# Nanobody design against a DP-EP family protein from Gammaproteobacteria

Target, a DP-EP family protein: MNATNLNQGPVIEVMITLDTNQEPKVTYLQEGEVCTGNVVVTCGEDITYRLVNSAGYAFMGAGFLTPYDNIIDSVQVSADGQELILVDEDNVQGTTKFQLIFTNTTNSLLLLSPDPQVINKDIKPPKY

Starting nanobody, numbered sequentially along the chain: QVQLQESGGGLVQAGGSLRLSCAASGNTISSYSMGWYRQAPGKEREFVAGISWNGRIDYADSVKGRFTISRDNAKNTVYLQMNSLKPEDTAVYYCAVSKYYSVRYYRYVDYWGQGTQVTVSS

Folding the sequences together gives this model.
Amino acid sequence: MNATNLNQGPVIEVMITLDTNQEPKVTYLQEGEVCTGNVVVTCGEDITYRLVNSAGYAFMGAGFLTPYDNIIDSVQVSADGQELILVDEDNVQGTTKFQLIFTNTTNSLLLLSPDPQVINKDIKPPKY
Amino acid sequence: QVQLQESGGGLVQAGGSLRLSCAASGNTISSYSMGWYRQAPGKEREFVAGISWNGRIDYADSVKGRFTISRDNAKNTVYLQMNSLKPEDTAVYYCAVSKYYSVRYYRYVDYWGQGTQVTVSS
């Protein structure tokens, strides 16, 4: 049994499609509904991004504007490149901004999510 | 499903060496990150060493320079060469496997071995 079931935070689906100009467009969904991709979590909650319907793309990582603010501690990427997790190990509160980094699996060009995503991290609720 | 079998544990004098092995069955280990954790009596299981699915290697600070992780994909096996052993290295050593980039975070370990005892006498 994995203890992270109690610490798991939001799951955001990421869909990469082509627009009318054949440029990639990134869409975020949460619980089946389109969202901004911005996330509000409590401390100790990991954030999971999952590629859906995005043939030809895989996660490479995430780029942070302020990587030393300690709001996110690490980035995990799955071996098939279809999941990316922002790992939170501590009680550092605040707001941080990042972009997801995708690779095109055919030509290895990198795609960045179009706007920085924002994480708002609040105090973890008391446990009973 | 991945099944893991550790071997190579035992009793050794301080300053000595052991080589742990973990054989995986069920899937090819080249698709997984692999590593080693250890747990001394009364303590939490702690990360020792990892080798990611793309070959990148990571060590806990307490073992850097003394332990070496490697893997042999043809044998579906990961190894931990432990040199310059100290009494504080005494623990049950567990093989860990994950589909994610790093086994450093125990909550993202997908499969655990049953453990092998390492005892380092002073």

All structures and outcomes described here are predictions from a structural model and have not been checked by experiment.

## Contacts near the target's Ser74, Asp46 and N-terminus

Trial 1, S31T + Y105W, was predicted to bind far more weakly than the starting nanobody. In CDR3, Tyr105 had hydrogen-bonded to the target's Ser74 and lain against Gln76, Val87 and Glu89, while Ser31 in CDR1 only grazed the target's Ala79. The variant could not be placed reliably. Tryptophan may have been too bulky for that site, though the two changes were not separated.

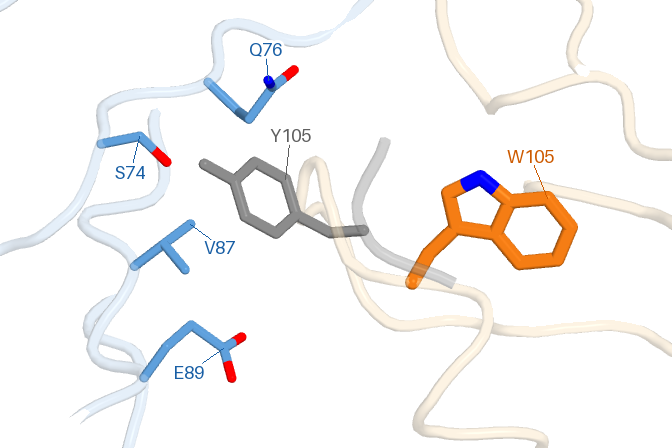
Y105W beside Ser74, Gln76, Val87 and Glu89, with the old side chain in gray, the new one in orange and target residues in blue. Throughout, dashed lines are the polar contacts of just the one model drawn; the text counts only contacts that most of the models share.

In trial 2, Y106I left predicted binding about the same. Tyr106 in CDR3 had rested on the target's Ala3, and isoleucine found no lasting partner, so that contact appeared dispensable.

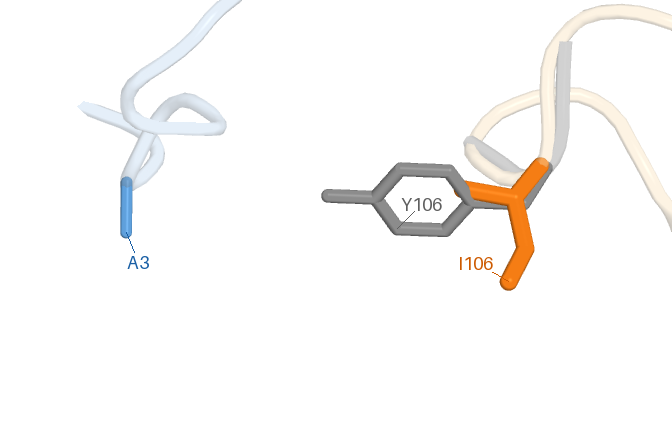
Y106I and the target's Ala3.

S31R + Y106L, in trial 3, also made no clear difference to predicted binding. Leucine gave up the contact with the target's Ala3, and arginine brushed Ala79 as lightly as serine had. Both positions seemed peripheral, and the tolerance of arginine at 31 made Trp105 the likelier cause of the loss in trial 1.

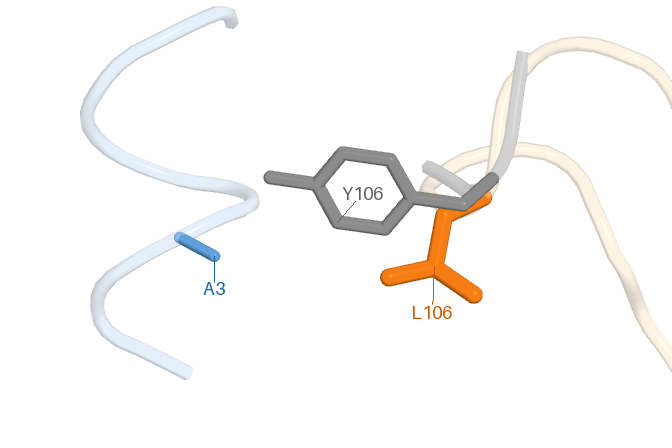
Y106L and the target's Ala3.

Trial 4 combined W53G + Y105N and was predicted to bind much more weakly. Trp53 in CDR2 had hydrogen-bonded to the backbone of the target's Val77 and covered Val77, Ser78 and Ala79. Glycine has no side chain for either job, and asparagine offers little of Tyr105's flat surface. No dependable complex emerged, and either change could have been responsible.

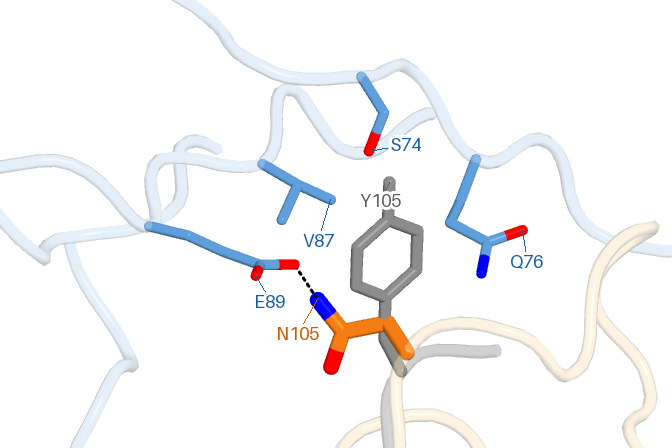
Y105N near the target's Ser74, Gln76, Val87 and Glu89.

With Y108N alone, trial 5 was predicted to bind far more weakly. Tyr108 in CDR3 had hydrogen-bonded to the target's Asp46 while lying against that residue and Ile85. The variant's position on the target was uncertain. Asparagine can donate a hydrogen bond, but it probably lacked the reach and nonpolar surface to serve both partners.

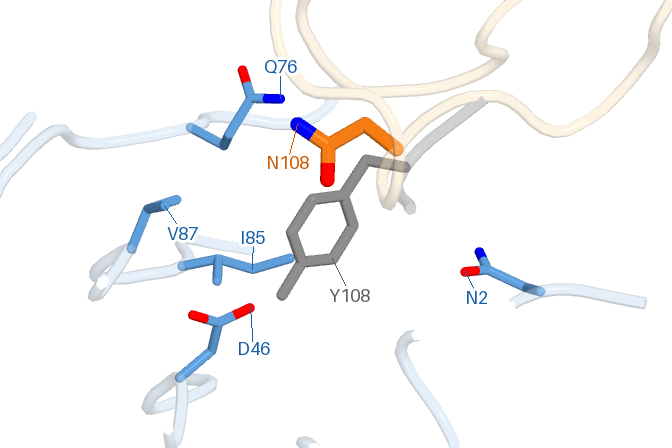
Y108N overlaid on the earlier design's pose, with the target's Asn2, Asp46, Gln76, Ile85 and Val87.

## Along the target's Gln76 and Val77

Trial 6 made the CDR3 change Y101F, and predicted binding was essentially unchanged. Tyr101 had formed a main-chain hydrogen bond with the target's Val77 and leaned against it. Phenylalanine lost the packing but kept the bond and added a backbone hydrogen bond to Gln76. The tyrosine hydroxyl appeared unnecessary here.

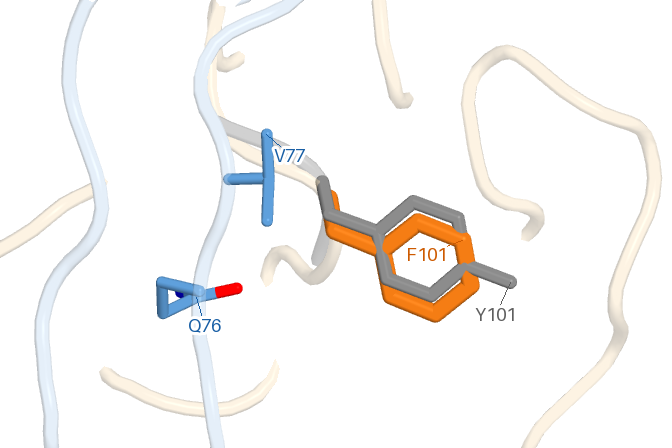
Y101F beside the target's Gln76 and Val77.

The pair in trial 7, Y105F + Y106E, was predicted to bind about as tightly as the starting design, still the current lead. Phe105 lost the hydrogen bond to the target's Ser74 but kept the ring's contacts with Ser74, Gln76, Val87 and Glu89. Glu106 made no persistent contact, and the binder's Tyr101 stopped leaning on the target's Val77. This suggested that the ring at 105 mattered more than its hydroxyl.

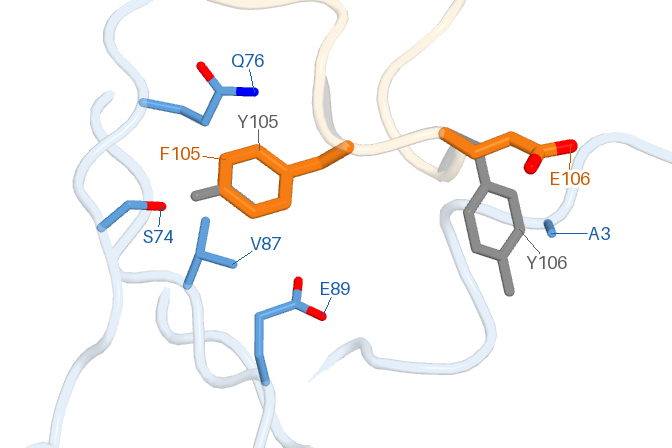
Y105F + Y106E with the target's Ala3, Ser74, Gln76, Val87 and Glu89.

K99G, in trial 8, was predicted to bind more weakly. Lys99 in CDR3 had made a main-chain hydrogen bond with the target's Ala79, and the variant could not be positioned with confidence. Glycine could in principle keep that bond, so the old contact alone did not explain the loss. A floppier loop, or the removal of a positive charge near the target's Glu83, may have contributed.

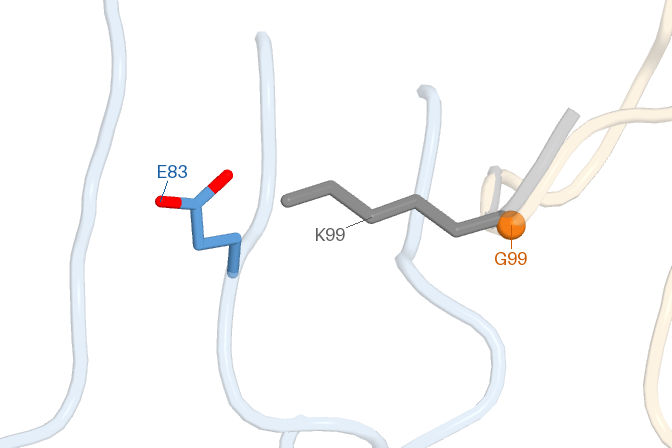
K99G and the target's Glu83.

For trial 9, Y101H + Y108W, the prediction was much weaker binding. The changes touched both the residue paired with the target's Val77 and the one spanning Asp46 and Ile85, and left the binding mode unresolved. Tryptophan is wider than tyrosine and carries its donor elsewhere, so it may have fitted poorly at 108, but an effect of His101 could not be excluded.

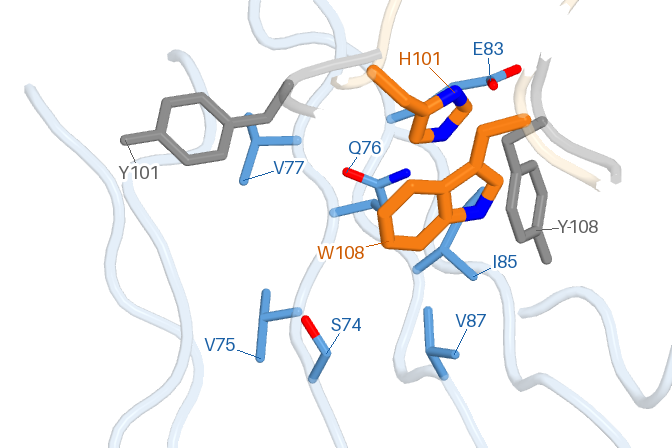
Y101H + Y108W overlaid on the earlier design's pose, with target residues including Gln76, Val77, Ile85 and Val87.

Trial 10, W53F + Y105K, was predicted to bind far more weakly and gave no trustworthy placement. Phenylalanine at 53 cannot donate a side-chain hydrogen bond to the target's Val77 backbone. Lysine at 105 might have suited the target's Glu89 in charge, but it replaced a ring resting on Gln76 and Val87 with a flexible chain. Their separate costs remained unknown.

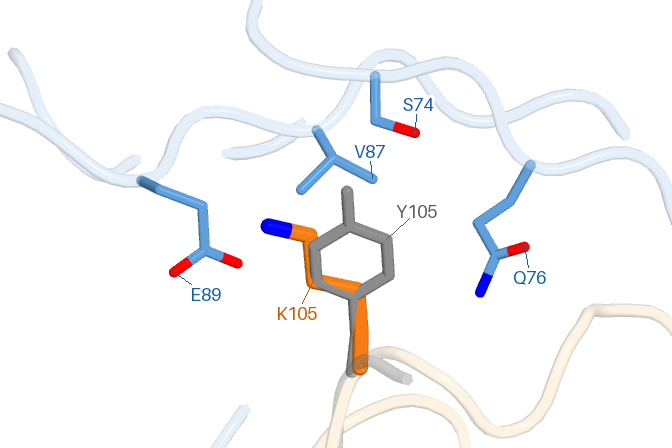
Y105K overlaid on the earlier design's pose, near the target's Ser74, Gln76, Val87 and Glu89.

In trial 11, Y101E + Y106P was predicted to bind more tightly and became the current lead. Glu101 kept the main-chain bond and packing with the target's Val77 and added a hydrogen bond to that residue's backbone. Pro106 gave up the target's Ala3 and only skimmed Met1, but proline restricts the backbone and may have steadied CDR3. Neither change was tested alone.

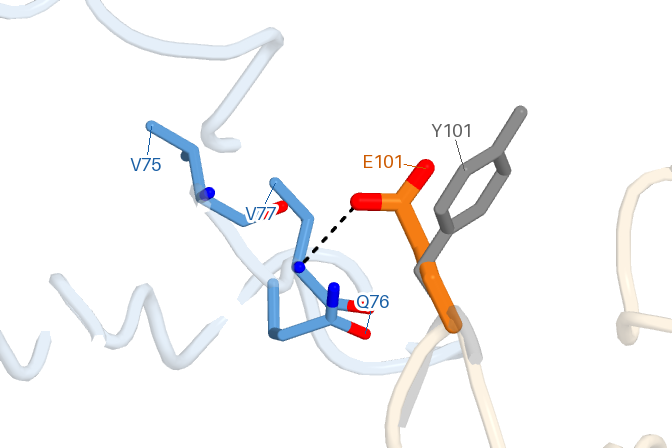
Y101E beside the target's Val75, Gln76 and Val77.

## Around the target's Ile85 and Ser78

Y105F + Y108V, in trial 12, was predicted to bind much more weakly than the new lead, with no reliable arrangement of the complex. Since Phe105 had been tolerated in trial 7, albeit in another background, suspicion fell on Val108. Valine is short and has no hydroxyl to offer the target's Asp46.

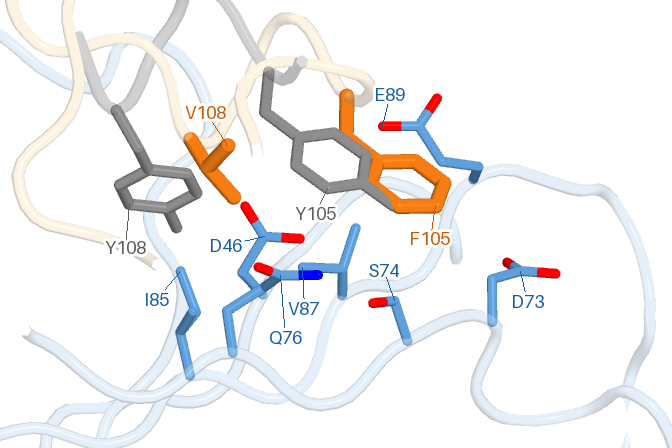
Y105F + Y108V with target residues including Asp46, Ser74, Gln76, Ile85, Val87 and Glu89.

Trial 13 introduced Y100F, which was predicted to bind more tightly and was carried forward. Tyr100 in CDR3 had lain against the target's Ser78 and Ile85 and hydrogen-bonded to Glu83. Phenylalanine gave up that bond but made broader contact, across Gln76, Val77, Ser78, Glu83 and Ile85. Without a hydroxyl to accommodate, the ring probably settled more closely onto the two target strands.

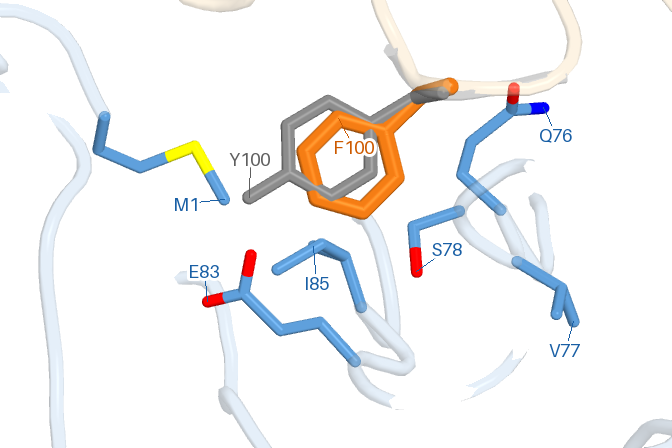
Y100F among the target's Met1, Gln76, Val77, Ser78, Glu83 and Ile85.

In trial 14, W53I + Y108M was predicted to bind far more weakly than the current lead. Ile53 lost tryptophan's hydrogen bond to the target's Val77 and its hold on Ser78 and Ala79. Met108 lay against the target's Gln76, Ile85 and Val87 but no longer engaged Asp46. The binder's Glu101 also lost its contacts with Val77, while its Tyr32 newly met the target's Ala79. Nonpolar bulk did not seem to replace the lost hydrogen bonds.

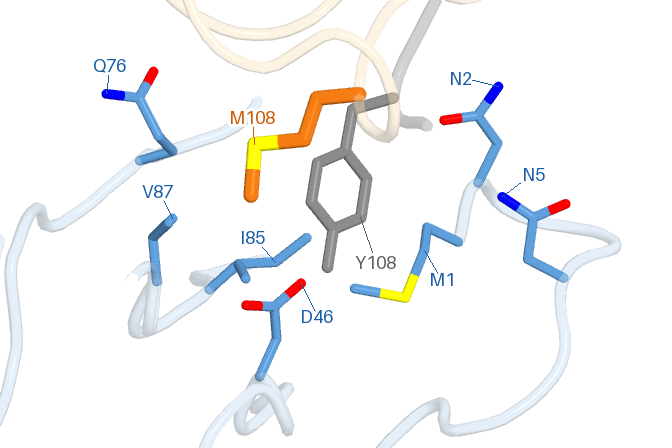
Y108M with target residues including Asp46, Gln76, Ile85 and Val87.

Tighter binding was predicted for trial 15, W53Y + D110Q, which became the current lead. Tyr53 reproduced tryptophan's hydrogen bond to the target's Val77 backbone and its packing against Ser78 and Ala79. Position 110 in CDR3 had no regular partner before or after, and the binder's Glu101 lost its packing and its added bond with Val77. The contacts did not explain the gain. Removing a negative charge may have helped against this acidic target, but the changes were not separated.

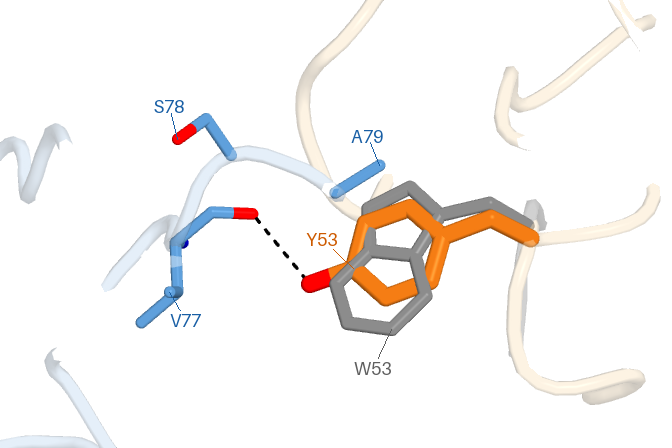
W53Y beside the target's Val77, Ser78 and Ala79.

Trial 16, F100L + Y105S, was predicted to bind much more weakly and could not be modelled convincingly on the target. It removed both the ring spanning the target's Gln76 to Ser78 and Ile85 and the ring over Val87 and Glu89. The smaller side chains probably covered too little surface, though the loss could not be divided between them.

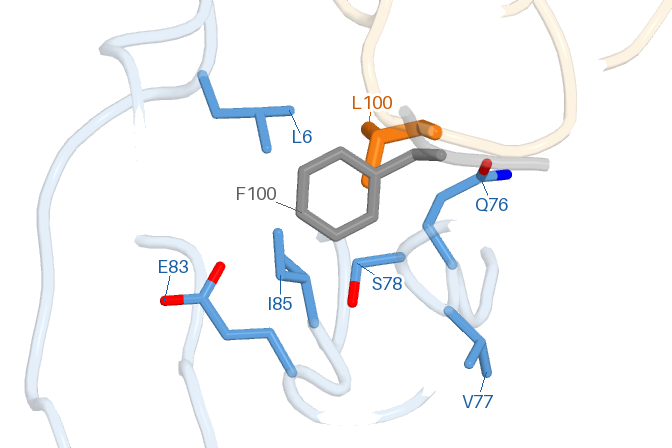
F100L among the target's Leu6, Gln76, Val77, Ser78, Glu83 and Ile85.

With Y53H + F100L, trial 17 was predicted to bind far more weakly. His53 made none of tyrosine's contacts, perhaps because it was too short to reach the target's Val77 backbone. Leu100 still met the target's Gln76, Ser78 and Ile85 but lost Val77 and Glu83, and the binder's Lys99 came away from Ser78. Both changes thinned the same patch, so either could have mattered.

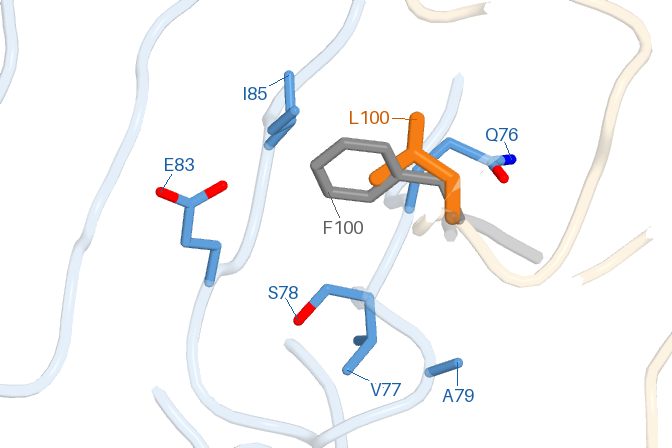
F100L with the target's Gln76, Val77, Ser78, Ala79, Glu83 and Ile85.

## The rim near the target's Asn2

Trial 18, Y111S, was predicted to bind about as tightly as the current lead and was not kept. Tyr111 in CDR3 had only grazed the target's Asn2, and serine formed no stable contact, so this ring appeared to contribute little.

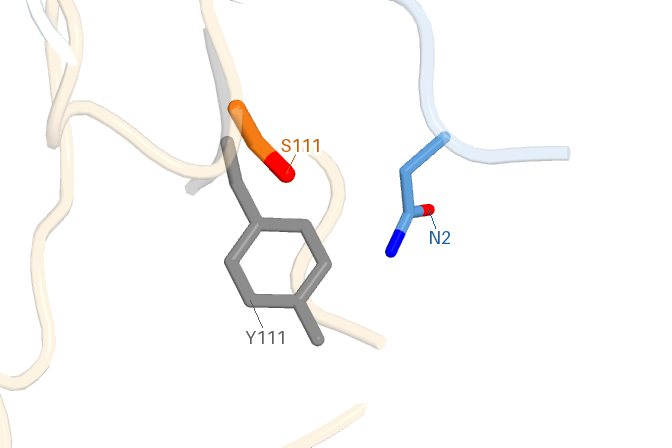
Y111S and the target's Asn2.

## The interface as a whole

The best design came from trial 15 and carried W53Y + Y100F + Y101E + Y106P + D110Q. It was predicted to bind far more tightly than the starting nanobody, with moderate confidence in the modelled interface.

Its sequence: QVQLQESGGGLVQAGGSLRLSCAASGNTISSYSMGWYRQAPGKEREFVAGISYNGRIDYADSVKGRFTISRDNAKNTVYLQMNSLKPEDTAVYYCAVSKFESVRYPRYVQYWGQGTQVTVSS

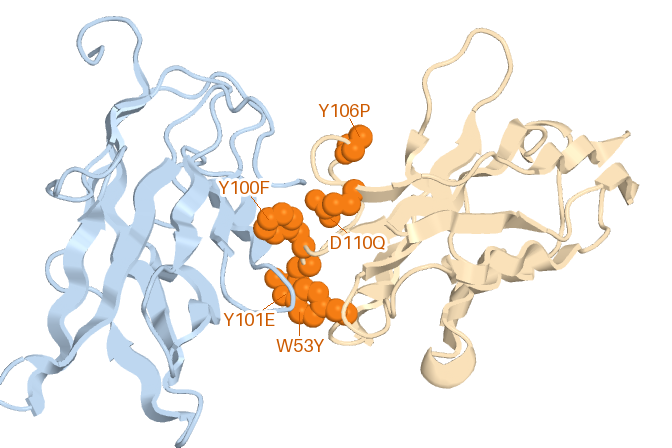
The final complex, with the target in pale blue, the binder in pale orange and side chains that differ from the start as orange spheres.

The predictions favored a CDR3 held by backbone hydrogen bonds, from binder residues 99, 101 and 102 to the target's Ala79, Val77 and Gln76, with aromatic rings around them. Phenylalanine was preferred at 100, over the target's Gln76 to Ser78 and Ile85. Position 105 suited tyrosine or phenylalanine over Val87 and Glu89. Position 108 favored tyrosine, reaching both Asp46 and Ile85, and every variant that replaced it was predicted to bind far more weakly. At 53, tyrosine or tryptophan supplied a ring and a donor for the target's Val77 backbone.

Positive side chains complemented the acidic surface. In the best design, Lys99 formed a salt bridge with the target's Glu83, and Arg107, which was never varied, paired with Asp46 and Glu89. Positions 31, 106 and 111 appeared permissive, and 101 accepted phenylalanine or glutamate. The predictions argued against glycine at 99 and replacing Tyr108 and, on the less direct evidence of paired changes, against nonaromatic residues at 100 or 105, tryptophan at 105, and side chains at 53 that cannot reach and hydrogen-bond to the target's backbone.